Side-chain swaps in a minibinder for an RNA 2',3'-cyclic phosphodiesterase

An arginine on the target's first strand marks this site, where two helices of a 72-residue minibinder meet it. The target is the RNA 2',3'-cyclic phosphodiesterase from Ignavibacteriota. Every structure and binding effect here is computed, a presumably sensible estimate rather than a measurement.

Target sequence: MIRLFVALEIPEDVISVVLSERDKIFGGENSIRWEPKEKLHITIKFLGDTKDLLVEQISQELELLVKKTKPFKLELNKFGVFRRGGDPKILWVGMKESKWLSNFVDEIEESFCKFGYPKEERKFKPHVTLLRFRGGENTEKILNLLEVNLPSLSFNAKKVSLFQSELKQTGSVYSELKSFLIEK

Starting binder: QDEVVFSDPNDREAYHIARRVLREQGPDAAAIRRAVRRRMGLERVSQKQLDDLIIFAAEMLGEDELVRIIRQ

Here is the predicted structure of the unmutated complex.
């Protein structure tokens, strides 16, 4: 059994701008447990525990879905926070609504039912996780990021990947099992 | 409005297992920990790291009972 998810890549130049804006406030601060640069992504679908024998079939289906997808743009546009009971839990970068992304997610949700993955019942809320609040952080200082006006960061959705997630003593480690390019 | 979103597949899976055990077997922290470890293959993960995983997921979904059970 391996834990899988499908994610869309964020180009390095876009990530660099996001991190530059963050570091204007937090440059030199090393006590904040930011998600590492290499883990920044847009999650499309969590698959959870998956039998190893299904990985090839899932990869083949994802490849077919990506091949029929026309290129589209995404636009990161703000910092935000998800809260529970008033407490911040996830600090993120959000994006403008995209019908193309929503349609791609819907196609994956529909197609992956045959592997036993139920459709996600919650509204799809695309985002890039920057920080998980675990307790003990200087929350007030970290939430100052919400006051930053992120420049609009447009990019082409280009690479869709199937990742394995392992929980190690150092935290979650992602391994790219397969990737596919959205081509012209 | 439910605005809770999982951001990591380990959080999501740990929550689903823990909630199932709580519903089926009751408020038994040891049973919850054993099930999460076994089903997710987390034999090498410390109890602190395991508990942090379960607590983070439970707090995201407002499952205060799960948080209390694990924090005891």
């Amino acid at each position: 059994m391996i834990r899988l998810f499908v994610a869309l890549e964020i180009p390095e130049d876009v990530i660099s701008v996001v991190l530059s804006e963050r570091d204007k406030i937090f440059g030199g601060e090393n006590s904040i447990r930011w998600e590492p640069k290499e883990k920044l992504h847009i999650t499309i679908k969590f698959l959870g525990d998956t039998k190893d024998l299904l990985v090839e079939q899932i990869s083949q289906e994802l490849e077919l879905l990506v091949k029929k997808t026309k290129p589209f743009k995404l636009e990161l546009n703000k910092f935000g926070v998800f809260r529970r009971g008033g407490d911040p839990k996830i600090l993120w970068v959000g994006m403008k609504e995209s019908k193309w992304l929503s349609n791609f997610v819907d196609e994956i949700e529909e197609s992956f039912c045959k592997f036993g993955y139920p459709k996600e019942e919650r509204k799809f809320k695309p985002h890039v996780t920057l920080l998980r609040f675990r307790g003990g952080e200087n929350t007030e200082k970290i939430l100052n990021l919400l006051e930053v006006n992120l420049p609009s960061l447009s990019f082409n959705a280009k690479k869709v990947s199937l990742f394995q997630s392992e929980l190690k003593q150092t935290g979650s480690v992602y391994s790219e099992l397969k990737s596919f390019l959205i081509e012209k | 409005q439910d605005e809770v979103v999982f951001s990591d597949p380990n959080d999501r899976e740990a929550y689903h297992i823990a909630r199932r055990v709580l519903r089926e077997q009751g408020p038994d922290a040891a049973a919850i920990r054993r099930a999460v470890r076994r089903r997710m293959g987390l034999e090498r993960v410390s109890q602190k790291q395991l508990d942090d995983l379960i607590i983070f997921a439970a707090e995201m979904l407002g499952e205060d009972e799960l948080v209390r059970i694990i924090r005891q």

That arginine is target Arg3. At the start, the binder's first helix sets Pro9 against target Phe5 and Phe46, and Asn10 among target Arg3, Ser165 and Ser172. The binder's opening loop crosses target Phe82 and Arg132, and its third helix reaches target Lys89, Ile90 and Leu167.

1. Predicted binding after N10H and G62E is weaker. Binder Asn10 hydrogen-bonds to target Arg3, Ser165 and Ser172, while loop residue Gly62 only grazes target Arg84. The variant cannot be placed reliably, so its contacts are unknown. A histidine ring may fit that polar niche poorly, though either swap could be responsible. The starting design stays.

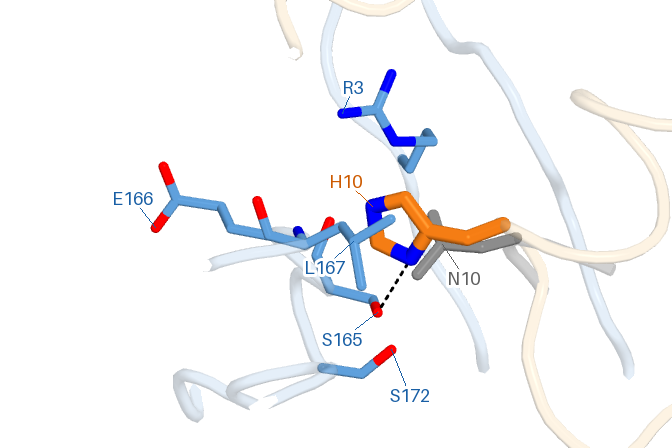
N10H, with the old side chain gray, the new one orange, and target Arg3, Ser165, Leu167 and Ser172 blue. In every panel, a dashed line is a polar contact in that particular model; the text goes by what most predictions agree on, which may be fewer bonds.

2. M60D with G62Y on the target: a predicted impairment. Binder Met60, in the third helix, rests against target Lys89 and Ile90. A short, charged aspartate plausibly loses that greasy contact, but the variant's position is uncertain and the loss of flexible Gly62 may also matter. Neither swap is kept.

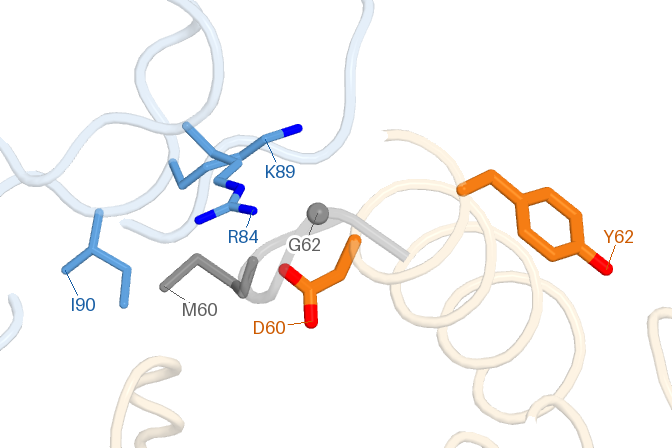
M60D and G62Y laid onto the earlier design's pose, near target Arg84, Lys89 and Ile90.

3. The binder carrying G41R roughly matches the best design so far in predicted binding. Binder Gly41, in a loop, has no lasting contact. Arginine there hydrogen-bonds to the backbone of target Met1 and forms a salt bridge with target Asp49, but also approaches target Arg3. That repulsion may offset the gains. Glycine stays.

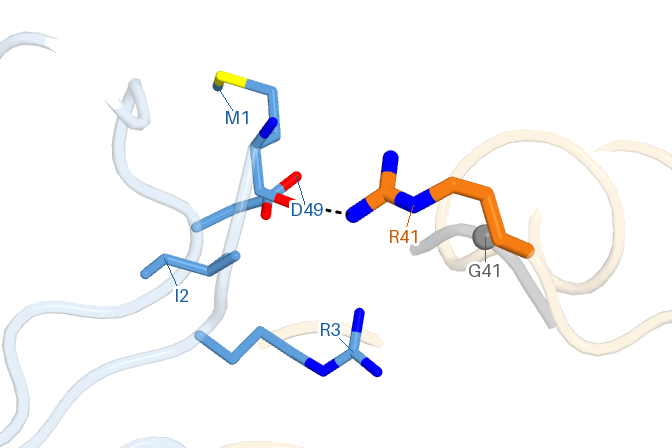
G41R beside target Met1, Ile2, Arg3 and Asp49.

4. Once R12Y, E13Q and Q49E are in place, the binder is predicted to bind more tightly. In the first helix, Tyr12 keeps the contact with target Phe46 and adds Gly48. Binder Gln13 removes a negative charge beside target Asp49 and hydrogen-bonds to its backbone. In the third helix, Glu49 gives up glutamine's contacts with target Lys168 and Gln169. The first-helix changes seem the likelier benefit, but none is isolated. All three carry forward.

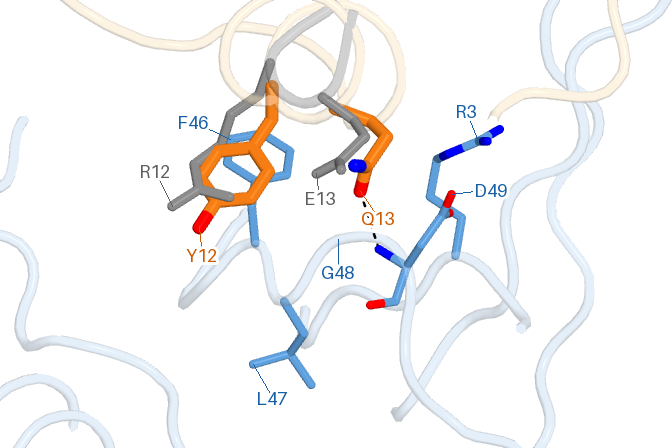
E13Q and R12Y with target Arg3, Phe46, Gly48 and Asp49.

5. Modelled binding after Y15E and E59K is weaker. Binder Glu59, in the third helix, forms a salt bridge with target Lys89, whereas Tyr15 merely brushes target Arg122. Lysine would turn that attraction into repulsion, a plausible cause, although no dependable complex emerges to confirm it. Both swaps are dropped.

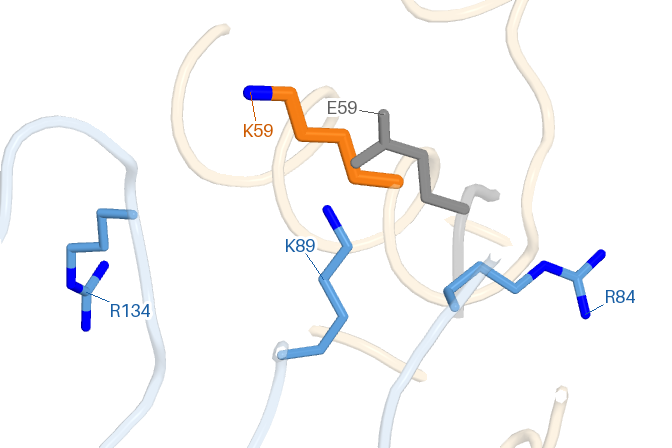
E59K near target Arg84, Lys89 and Arg134.

6. V5N with P9Q on the target: a computed setback. Binder Val5 lies against target Phe82, and Pro9 against target Phe5, Phe46 and Tyr174. Both swaps offer polar amides to aromatic surfaces, which probably suit nonpolar partners better. The variant finds no clear placement and is set aside.

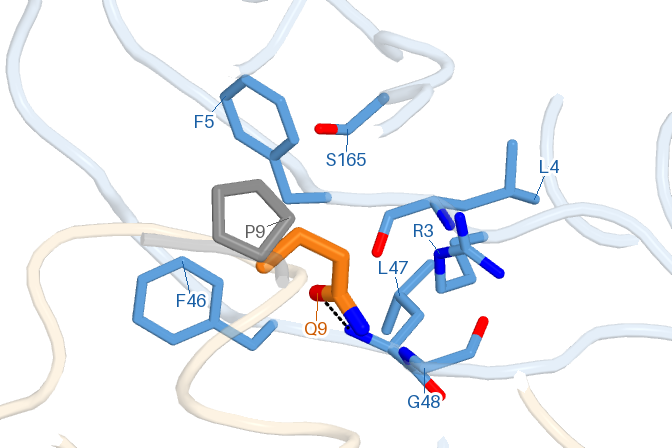
P9Q among target Arg3, Phe5, Phe46 and Ser165.

7. The binder carrying P9M and L50F outperforms the best design so far in predicted binding. Binder Met9 retains target Arg3, Phe5, Phe46 and Ser165, leaves Tyr174, and reaches Leu4 and Gly48. Binder position 50 makes no sustained contact before or after. A flexible, nonpolar methionine may fill the pocket better, though Phe50 could act through the binder's fold. Both carry forward.

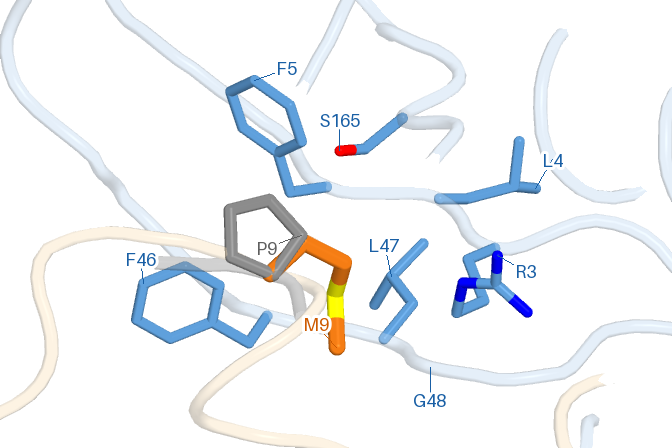
P9M among target Arg3, Leu4, Phe5, Phe46 and Gly48.

8. With Q1I, D2W and S7E in the opening loop, the binder is expected to bind far more loosely. Binder Asp2 touches target Arg84 and hydrogen-bonds to the backbone of target Gly85. Binder Ser7 nestles against target Ile90, Thr129 and Arg132. Glutamate may crowd that spot despite the nearby positive charge, and tryptophan removes an acid beside Arg84. Without a trustworthy structure, these remain guesses. None is kept.

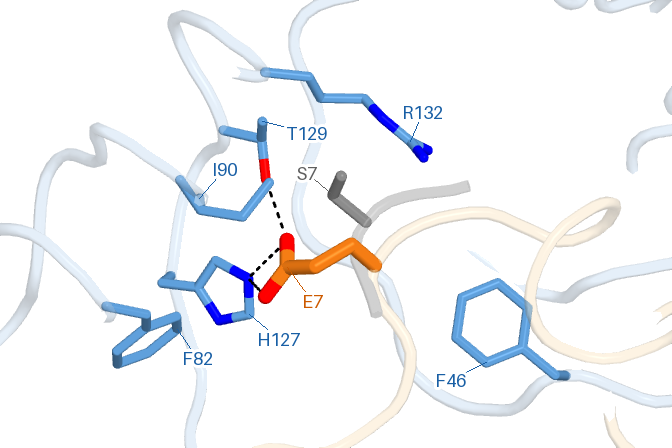
S7E beside target Ile90, His127, Thr129 and Arg132.

9. Predicted binding after E3D, S7P and Y12F is weaker. Binder Asp3 preserves the salt bridge to target Lys125 but loses contact with target Phe82 and a backbone hydrogen bond to target Arg83. Binder Pro7 and Phe12 keep their predecessors' partners. The shorter acid may loosen the opening loop, though proline's stiffness or the missing hydroxyl could contribute. The variant is dropped.

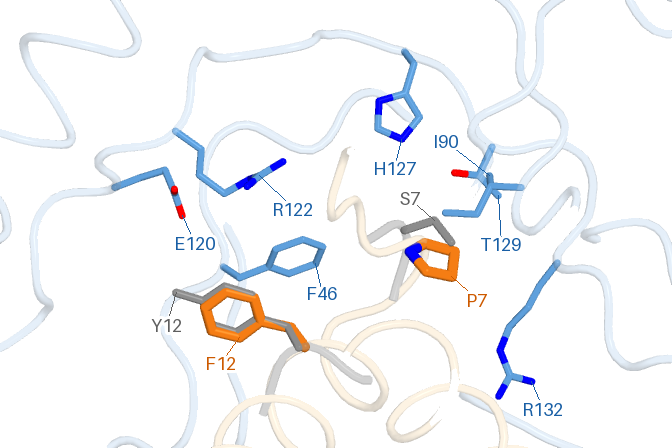
S7P and Y12F with target Phe46, Ile90, Thr129 and Arg132.

10. Q13H, R39F and M60D on the target: a large predicted impairment. Binder Gln13 hydrogen-bonds to the backbone of target Asp49, which second-helix Arg39 only skims, and binder Met60 now leans on target Arg84. The new contacts cannot be read reliably. M60D also features in trial 2, which casts suspicion on it without isolating it. Nothing carries forward.

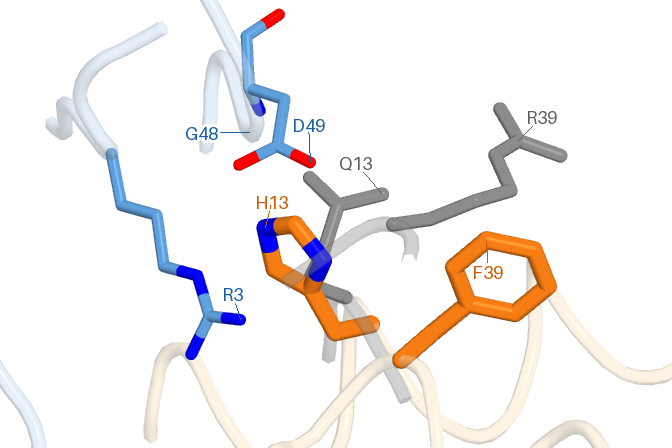
Q13H and R39F near target Arg3, Gly48 and Asp49.

11. The binder carrying S7P, Y12F and E59K falls far short of the best design so far in modelled binding. It has no well-defined placement, whereas trial 9, sharing the first two swaps, does. This points toward the charge reversal facing target Lys89, as in trial 5, though the swaps may act together. All are discarded.

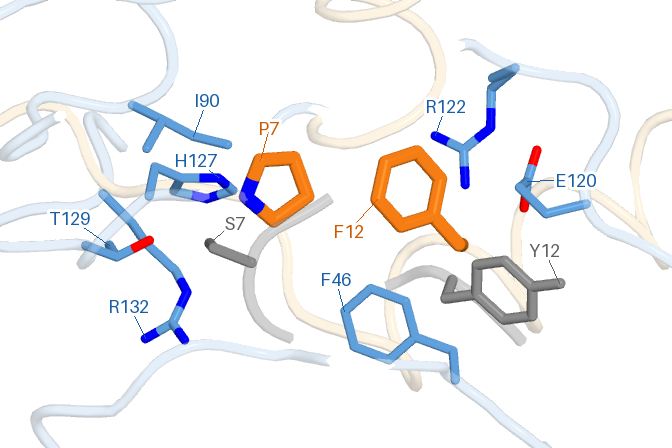
S7P and Y12F laid onto the earlier design's pose, with target Phe46, Ile90, Thr129 and Arg132.

12. Once Q13E restores the original glutamate, the binder is predicted to bind more tightly. Binder Glu13 still touches target Arg3 and hydrogen-bonds to the backbone of target Asp49, despite the neighbouring negative charges. Elsewhere, binder Asp52 gains a salt bridge to target Arg134 and a backbone hydrogen bond to target Arg132. Attraction to a generally basic site may help, but the local contacts do not explain the gain. Glu13 carries forward.

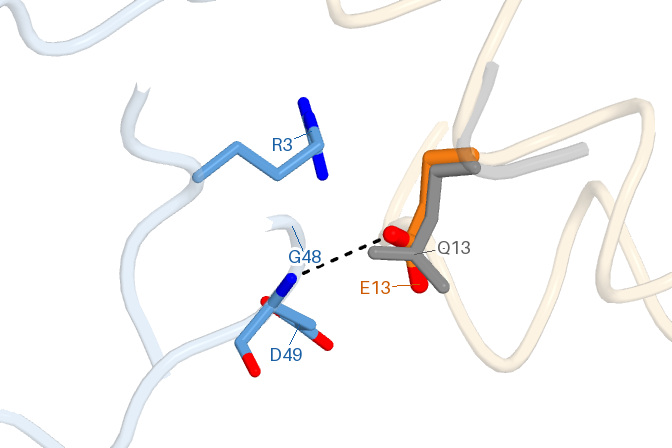
Q13E beside target Arg3, Gly48 and Asp49.

13. Computed binding after L22R and G41R is stronger. Binder position 22, in the first helix, has no persistent target contact with either side chain. Binder Arg41 again engages target Met1 and Asp49, close to target Arg3. G41R alone is about neutral in trial 3, so the gain may come from Arg22, the pairing, or the swaps adopted since. Both are kept.

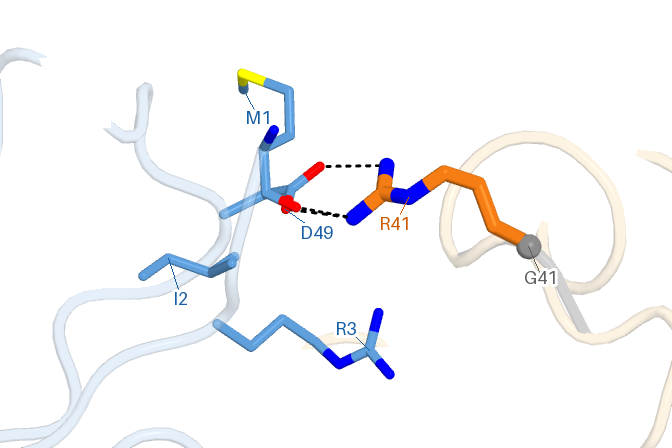
G41R with target Met1, Ile2, Arg3 and Asp49.

14. D11W with S46N on the target: a large predicted loss. Binder Asp11, in the first helix, forms a salt bridge with target Arg132, and loop residue Ser46 hydrogen-bonds to the backbone of target Gln169. Tryptophan removes the charge and adds bulk, a likely cost, but the complex is too uncertain to clear Asn46. Neither stays.

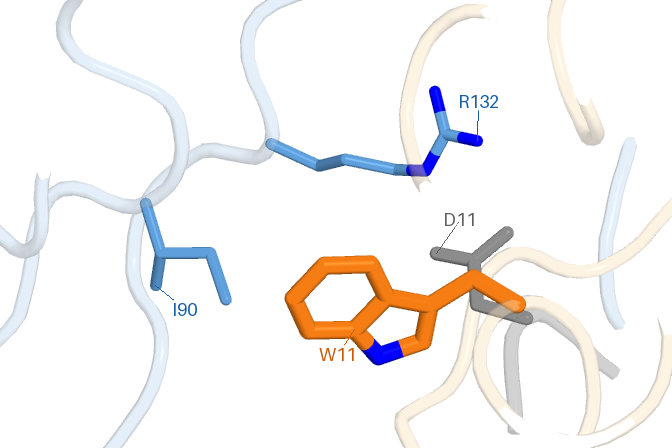
D11W laid onto the earlier design's pose, beside target Ile90 and Arg132.

15. The binder carrying F6M and N10E greatly underperforms the best design so far in predicted binding. Binder Met6 keeps target Phe46 but loses Arg122. Binder Glu10 still hydrogen-bonds to target Ser165 and Ser172 and forms a salt bridge with Arg3, while the opening loop loses interactions with target Arg83, Arg84 and Ile90. Burying a charge or removing the aromatic ring may be costly, though the contacts hardly explain so large a drop. Both swaps are rejected.

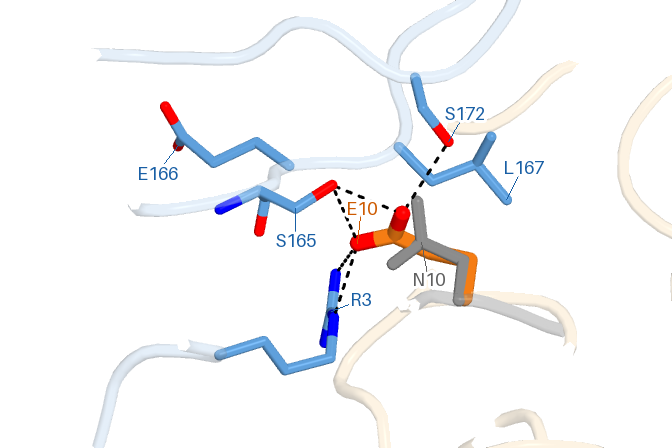
N10E among target Arg3, Ser165, Leu167 and Ser172.

The best design overall comes from trial 13 and carries P9M, R12Y, L22R, G41R, Q49E and L50F. It is predicted to bind far better than the start, with a confidently modelled interface.

Final binder: QDEVVFSDMNDYEAYHIARRVRREQGPDAAAIRRAVRRRMRLERVSQKEFDDLIIFAAEMLGEDELVRIIRQ

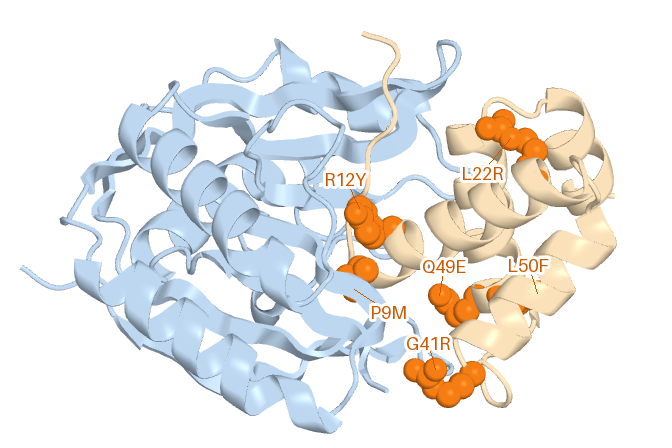
The whole final complex, with the target pale blue, the binder pale orange, and side chains that differ from the start as orange spheres.

The predictions favor a nonpolar core of contacts: binder Met9 against target Phe5 and Phe46, aromatic Phe6 and Tyr12 on target Phe46, and Val5 on target Phe82. Alongside these, they favor a small Ser7 and a neutral Asn10 that hydrogen-bonds to target Arg3, Ser165 and Ser172.

Around that core, they favor acids facing the target's basic residues: binder Asp2 with Arg84, Glu3 with Lys125, Asp11 with Arg132, Glu13 near Arg3, Asp52 with Arg134 and Glu59 with Lys89. Binder Met60 lies along target Arg84 and Lys89, and binder Arg41 reaches target Asp49.

They disfavor variants with polar amides at binder positions 5 and 9, histidine or glutamate at 10, glutamate or proline at 7, tryptophan at 11, lysine at 59 or aspartate at 60. Each of these cautions comes from combined swaps, and only Glu13 shows a predicted gain on its own.